Biochemist: A helical glutamate on our target, the cysteine desulfuration protein SufE from Bacteroidota, sits among lysine and tyrosine side chains of the starting antibody Fv. Numbering runs sequentially along each chain.

Target: MNNIELKAKQIEDEFAIFDDWMDRYNILIDKARNLEPLDPKYKTPQYLINGCQSQLWLYCENKDGRLFCKADGDAIITKGMAAIVLELVNGEPLQDIINYNFEVFDIIGLHSHLSPTRSNGLRSLIKQVKLYAEAYLLKNINDDKQR

Starting Fv: VH: DVQLQESGPSLVKPSQTLSLTCSVTGDSANSLLSSWIRKFPGNRLEYMGYVFLDEETYYNPSLKSRISITRDTSKNQYYLDLNSVTTEDTATYYCANGVAYYWGQGTLVTVSA VL: DIVLTQSPATLSVTPGNSVSLSCRASQSISYFLHWYQQKSHESPRLLIKYTSQRDSGIPSRFRGRGRGTRFRLSINSVETEDFGMYFCQQSYTAPITFGGGTKLEIK

Backbone model:
Amino acid sequence: MNNIELKAKQIEDEFAIFDDWMDRYNILIDKARNLEPLDPKYKTPQYLINGCQSQLWLYCENKDGRLFCKADGDAIITKGMAAIVLELVNGEPLQDIINYNFEVFDIIGLHSHLSPTRSNGLRSLIKQVKLYAEAYLLKNINDDKQR
Amino acid sequence: DVQLQESGPSLVKPSQTLSLTCSVTGDSANSLLSSWIRKFPGNRLEYMGYVFLDEETYYNPSLKSRISITRDTSKNQYYLDLNSVTTEDTATYYCANGVAYYWGQGTLVTVSA
Amino acid sequence: DIVLTQSPATLSVTPGNSVSLSCRASQSISYFLHWYQQKSHESPRLLIKYTSQRDSGIPSRFRGRGRGTRFRLSINSVETEDFGMYFCQQSYTAPITFGGGTKLEIK
Repeated sequence: MNNIELKAKQIEDEFAIFDDWMDRYNILIDKARNLEPLDPKYKTPQYLINGCQSQLWLYCENKDGRLFCKADGDAIITKGMAAIVLELVNGEPLQDIINYNFEVFDIIGLHSHLSPTRSNGLRSLIKQVKLYAEAYLLKNINDDKQR
Repeated sequence: DVQLQESGPSLVKPSQTLSLTCSVTGDSANSLLSSWIRKFPGNRLEYMGYVFLDEETYYNPSLKSRISITRDTSKNQYYLDLNSVTTEDTATYYCANGVAYYWGQGTLVTVSA
Repeated sequence: DIVLTQSPATLSVTPGNSVSLSCRASQSISYFLHWYQQKSHESPRLLIKYTSQRDSGIPSRFRGRGRGTRFRLSINSVETEDFGMYFCQQSYTAPITFGGGTKLEIK
């Protein structure tokens, strides 16, 4: 079990404390409010996640083969979902992110309680995080060869 | 979601520079790696190189100093320049996004006197 | 450079039957092997990434497996739209390389 899977288990346990979905939405709202601000220079079309009705920006960087992402958005539930994704992936090896299927969102039942638009937004965010991880993995391999 | 379209000449003379443009539309925010791939007659594919979000480039050693890949994010375009072409550079040229997940339609470039 | 050898070069099949395509690497590439389909007059399309992960919208009849130097793409119950070229590609080490392709054609 890698560290992403351990983090996912902790998130599953956090949501399992509450049976009521209003309480579970409050978890998302709290995570959104604690999300580190994204530098405004990244709030441009280049970093905008397509497939969200609301605006959601994502910027990721690579440090020593590990991914570090920041996000911001104009809708509190969308920001809460982004916060969970970032908790799972930040500081984790690129390869582990690429191989993780984000099944935690199914296990906590988030897809069944989101509108179709919000579910598509989450799916697009996860796809974009994986694209960053895959791009950096390739770039790191090629950088070693160009020396 | 993302569409890539190659443009440029279909015929180039030996020793000249082949210049192609890739125009990216649709899901352009996902253009982290902007790459060029070519397919020779006989179905052999070659990954030519890329330009990354931070302008850093990678070039296939087989192309060495002949290749330049650049981008203009304000136009959602990136470019291939291949210098000193020979008939062996005749191929279909594809632009691609990501690790080669999204491909353009391809443009045949013939190098002939 | 890592050489990817695809076999067979051509595979003839009647629609409804199942097939398996092989890709062998000249050295271990762990699980960093990807599969593309290119139909006549079309650009390549990603089918499978990282050995076994189907890309979005790819039918479940396409399955990938393997590790190290030996990889296979299976197509269960081939449909008429499946005919075309199939390429494997590795991203384990630079330069990125492709296999020579397998042509899947109607019997």

Structural biologist: That is the target's E134. Every structure and binding verdict here comes from computation, not experiment.

Biochemist: Would you expect the first trial, heavy-chain Y59L with light-chain I96L, to loosen the hold?

Structural biologist: No, the predicted hold is about unchanged. Heavy-chain Y59 only grazes the target's Q146, so little is lost when leucine drops that contact. In CDR-L3, L96 meets the target's L138 as isoleucine does. The starting design remains the incumbent, our best so far.

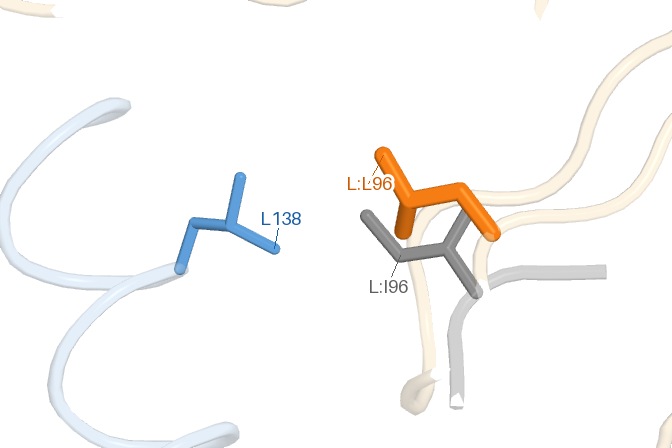
Light-chain I96L beside the target's L138, with the old side chain gray, the new one orange and target residues blue. These views use one predicted model apiece and draw its polar contacts as dashes; the text goes by what most predictions agree on, which may be fewer bonds.

Biochemist: Is light-chain Y50E predicted to be a stronger binder than the incumbent?

Structural biologist: No, it is predicted to be far weaker, with no reliable pose. This CDR-L2 tyrosine lies against the target's I98 and E134. Glutamate probably sacrifices that packing while bringing like charges together.

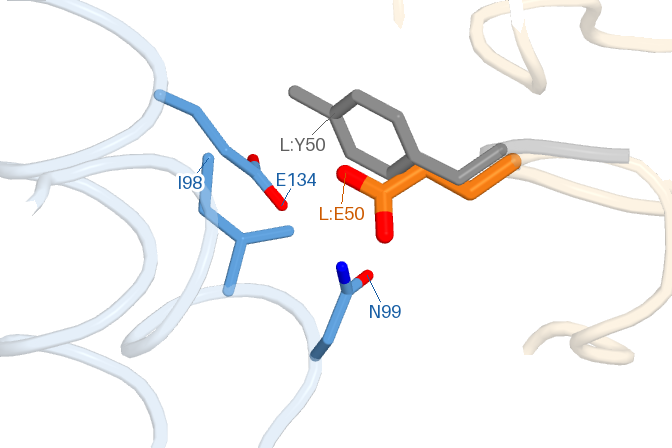
Light-chain Y50E with the target's I98, N99 and E134.

Biochemist: Does heavy-chain Y58H with Y101K improve predicted binding, or is it a liability?

Structural biologist: It's a predicted liability. H58 keeps the tyrosine's contacts with the target's N142 and Q146. In CDR-H3, Y101 rests on the target's L131 and E134 and hydrogen-bonds to the latter, whereas lysine finds no lasting partner. That suggests a cause, though this trial cannot separate the replacements.

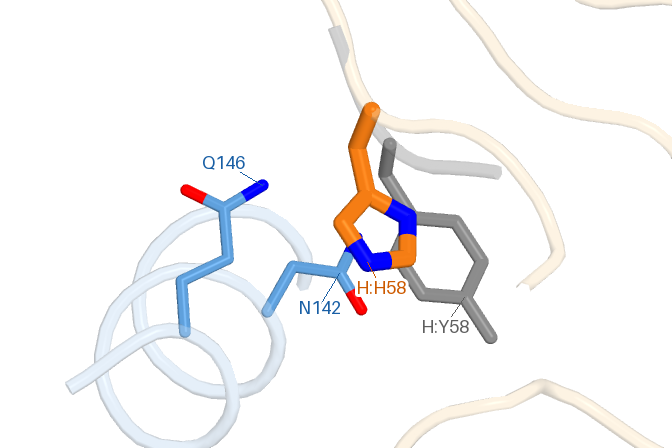
Heavy-chain Y58H with the target's N142 and Q146.

Biochemist: Is light-chain Y92I with I96D likely to hurt the interaction?

Structural biologist: Yes, badly: the prediction yields no trustworthy complex. Light-chain Y92 only brushes the target's I141, but I96 nestles against its L138. Burying aspartate beside leucine is plausibly costly, although Y92I may contribute.

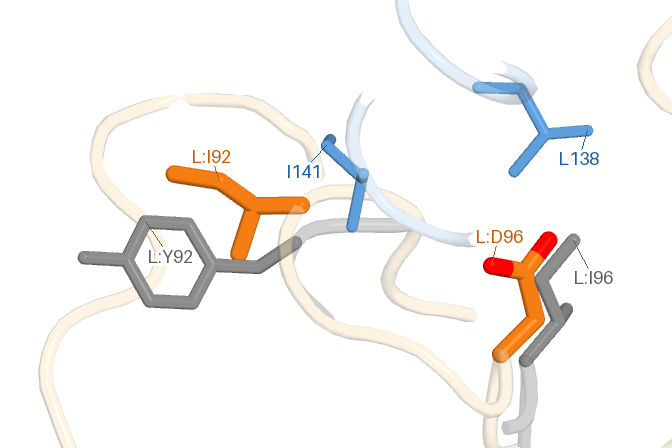
Light-chain I96D and Y92I with the target's L138 and I141.

Biochemist: Would one anticipate weaker predicted binding from heavy-chain Y50E with Y102F?

Structural biologist: Yes, much weaker binding is predicted, without a dependable pose. Heavy-chain Y50 covers the target's L138 and hydrogen-bonds to N142, while heavy-chain Y102 hydrogen-bonds to the target's K127. Glutamate suits a leucine surface poorly and phenylalanine lacks the hydroxyl, so either could matter.

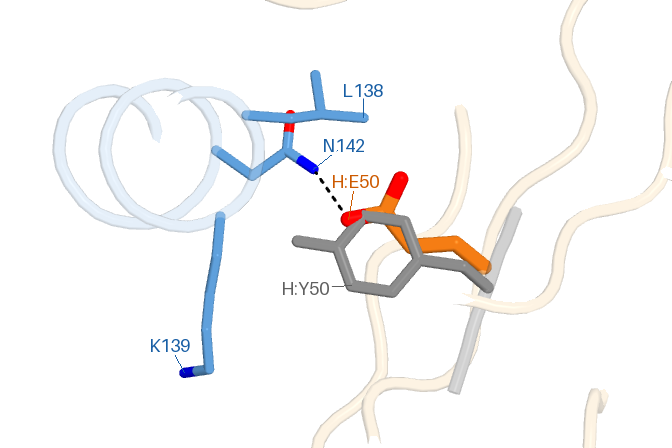
Heavy-chain Y50E with the target's L138, K139 and N142.

Biochemist: Would you expect heavy-chain Y101R alone to loosen the hold?

Structural biologist: Yes, it loosens in the model. Arginine hardly reaches the target's L131 and E134, and light-chain Y31 shifts from the target's N99 to Q95. Neither lysine nor arginine forms a salt bridge with E134, so the ring's fit seems to matter more than opposite charge.

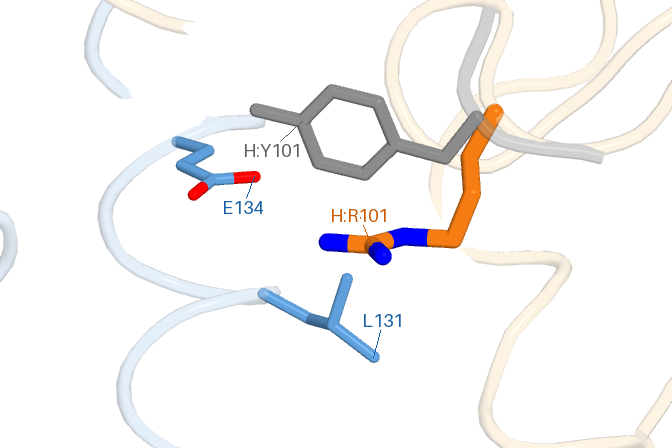
Heavy-chain Y101R with the target's L131 and E134.

Biochemist: Is heavy-chain L53S modelled as stronger than the incumbent?

Structural biologist: No, the two are predicted to be equivalent. This CDR-H2 leucine skims the target's Q46 and Y47, and serine gives up those apparently marginal contacts. We keep leucine.

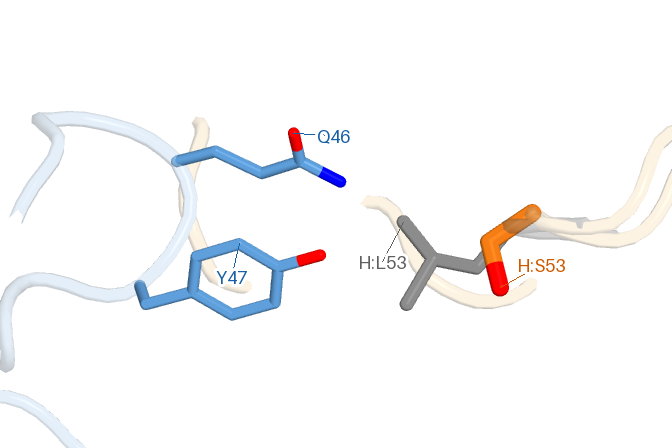
Heavy-chain L53S with the target's Q46 and Y47.

Biochemist: Is heavy-chain A29P an improvement or a liability?

Structural biologist: Neither; it's computed to be neutral. The CDR-H1 alanine scarcely meets the target's Q46, and proline makes no consistent contact, so little seems at stake. The incumbent stands.

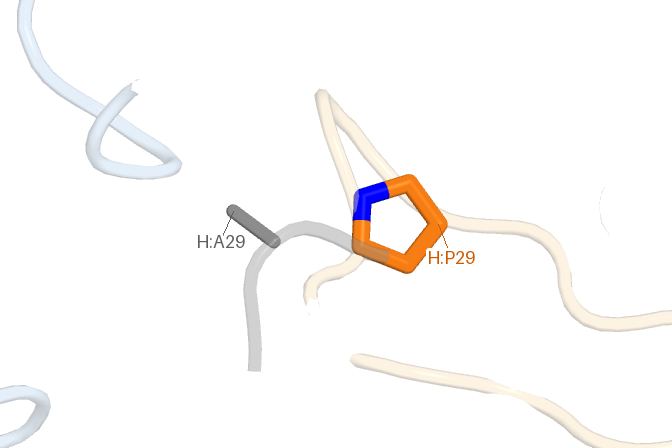
Heavy-chain A29P, with the old binder laid onto the new pose and no target residue close enough to draw.

Biochemist: Is heavy-chain A29V with L32P likely to hurt?

Structural biologist: No, it is predicted to help, and becomes the incumbent. V29 grazes the target's N50 instead of Q46, and P32 retains leucine's contacts with the target's L131, Y132 and A135. The heavy-chain N30 backbone gains a hydrogen bond to the target's Q128, and framework T73 reaches its Q46. CDR-H1 may be better seated, but neither replacement can take sole credit.

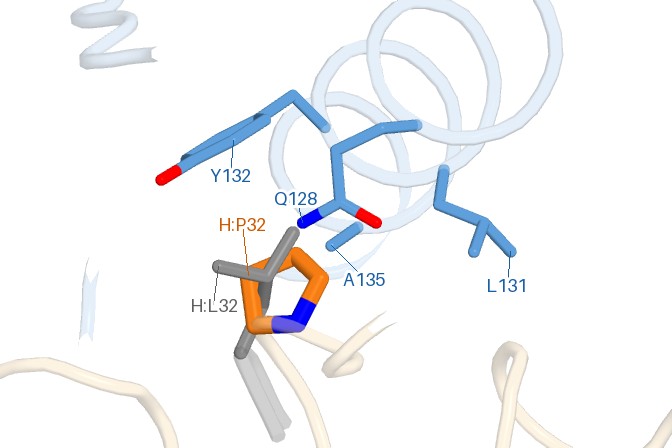
Heavy-chain L32P with the target's Q128, L131, Y132 and A135.

Biochemist: Is light-chain A94L predicted to bind less well than the incumbent?

Structural biologist: No, better binding is predicted, and it is carried forward. Alanine contacts the target's K145, whereas leucine lies against L138 and N142, with a backbone hydrogen bond to N142. Light-chain F32 and Y92 also close onto the target's I141. The extra nonpolar contact apparently outweighs losing the bonds from heavy-chain Y50 to N142 and heavy-chain D54 to K139.

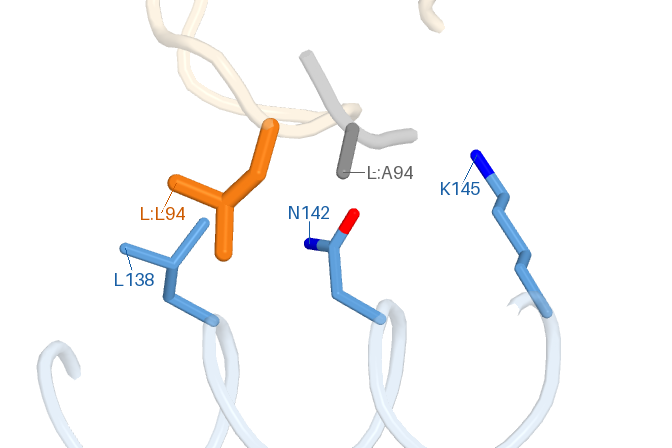
Light-chain A94L with the target's L138, N142 and K145.

Biochemist: Would you expect heavy-chain P32F to loosen the hold?

Structural biologist: Yes, drastically; no convincing pose is predicted. Proline sits against the target's L131 and Y132, a spot that also accepts leucine. A rigid aromatic ring may be too bulky there.

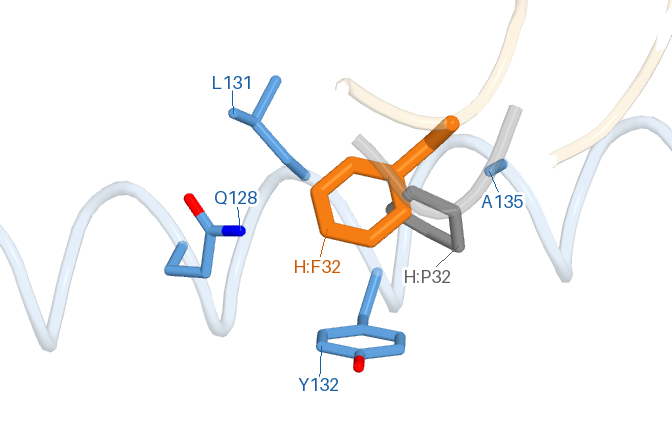
Heavy-chain P32F with the target's Q128, L131, Y132 and A135.

Biochemist: Is heavy-chain Y102Q expected to be stronger than the incumbent?

Structural biologist: No, weaker by prediction. Tyrosine leans on the target's K127, and glutamine loses that contact, perhaps for want of a broad face to meet lysine's hydrocarbon stem. Some light-chain contacts with the target's I141, N142 and K145 also disappear.

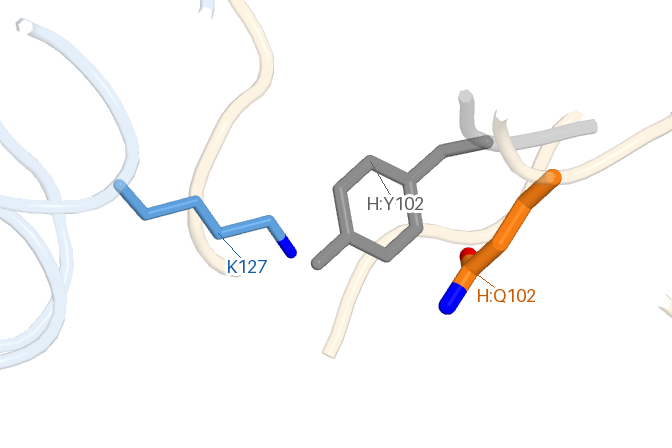
Heavy-chain Y102Q with the target's K127.

Biochemist: Does light-chain T93D improve computed binding or detract from it?

Structural biologist: It improves predicted binding and becomes the incumbent. Threonine's hydrogen bond to the target's K145 becomes a salt bridge, a likely source of the gain. Heavy-chain Y50 and D54 also recover their bonds to the target's N142 and K139, although some packing elsewhere is lost.

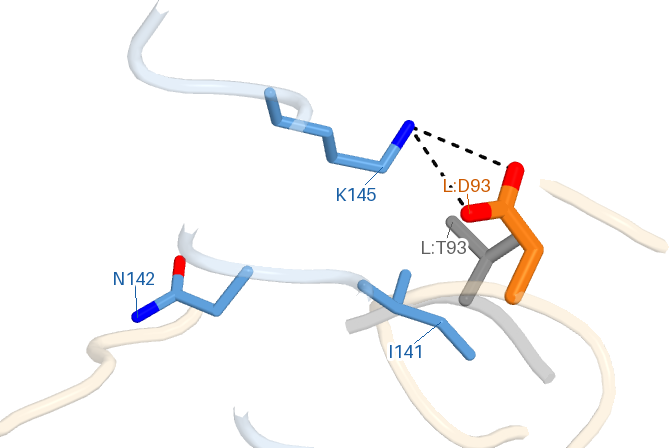
Light-chain T93D with the target's I141, N142 and K145.

Biochemist: Is light-chain Y92D with L94P likely to hurt?

Structural biologist: Yes, it likely does, according to the model. Position 92 grazes the target's I141 either way. Proline keeps the target's I141 and N142 and adds K145, but leaves L138. Uncovering that leucine could explain the decline, though Y92D is not ruled out.

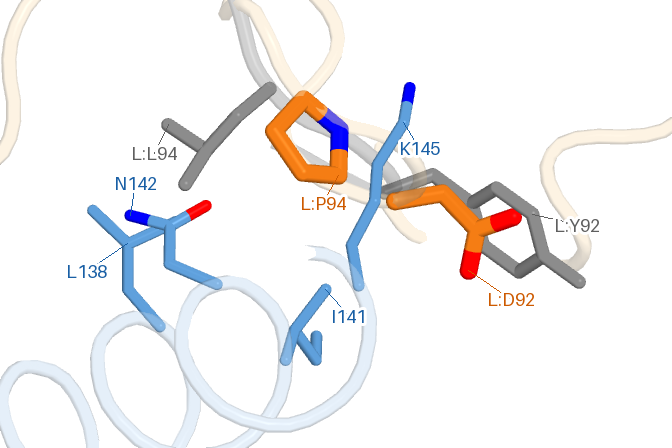
Light-chain L94P and Y92D with the target's L138, I141, N142 and K145.

Biochemist: Would one anticipate weaker modelled binding from heavy-chain F52T with light-chain L94P?

Structural biologist: Yes, far weaker binding is predicted. In CDR-H2, F52 spans the target's A135, Y136 and K139, while threonine holds none of them. Proline again leaves L138, and heavy-chain D54 loses its salt bridge to K139. The steeper fall points toward the missing ring, but neither replacement is tested alone.

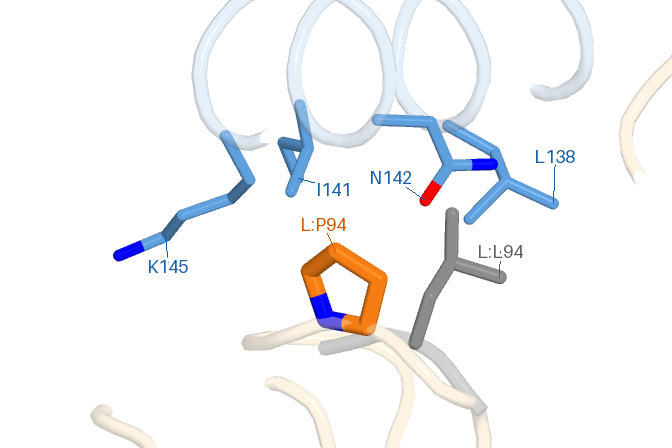
Light-chain L94P with the target's L138, I141, N142 and K145.

Biochemist: Which design is best overall?

Structural biologist: The one carrying heavy-chain A29V and L32P with light-chain A94L and T93D. It is predicted to bind far better than the start, with a confidently modelled interface.

Final Fv: VH: DVQLQESGPSLVKPSQTLSLTCSVTGDSVNSPLSSWIRKFPGNRLEYMGYVFLDEETYYNPSLKSRISITRDTSKNQYYLDLNSVTTEDTATYYCANGVAYYWGQGTLVTVSA VL: DIVLTQSPATLSVTPGNSVSLSCRASQSISYFLHWYQQKSHESPRLLIKYTSQRDSGIPSRFRGRGRGTRFRLSINSVETEDFGMYFCQQSYDLPITFGGGTKLEIK

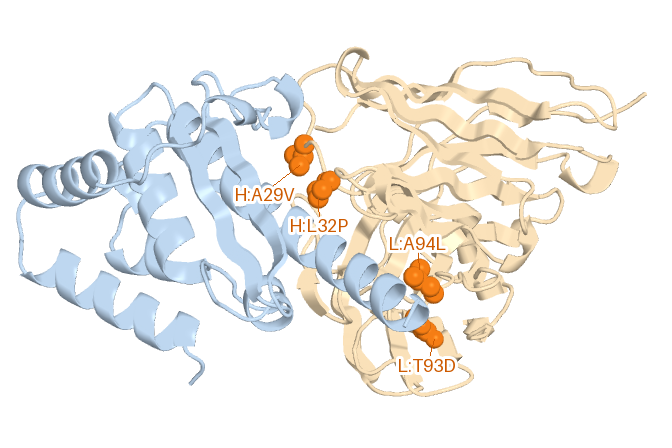
The whole final complex, with the target pale blue, the binder pale orange and side chains that differ from the start as orange spheres.

Biochemist: What does this target want from a binder?

Structural biologist: The predictions favor nonpolar cover along the target's helix from L131 to I141: heavy-chain P32, L33, Y50 and F52, with light-chain L94 and isoleucine or leucine at light-chain 96. They favor tyrosines at light-chain 50 and heavy-chain 101 around the target's E134, and at heavy-chain 102 against its K127. Charges fit where they find partners: light-chain D93 with the target's K145, heavy-chain D54 and E56 with K139, and light-chain K49 with E134.

They disfavor an acid at light-chain 50, a base at heavy-chain 101 and phenylalanine at heavy-chain 32. On evidence from paired replacements only, they also argue against acids beside the target's L138, proline at light-chain 94 and removing the ring at heavy-chain 52.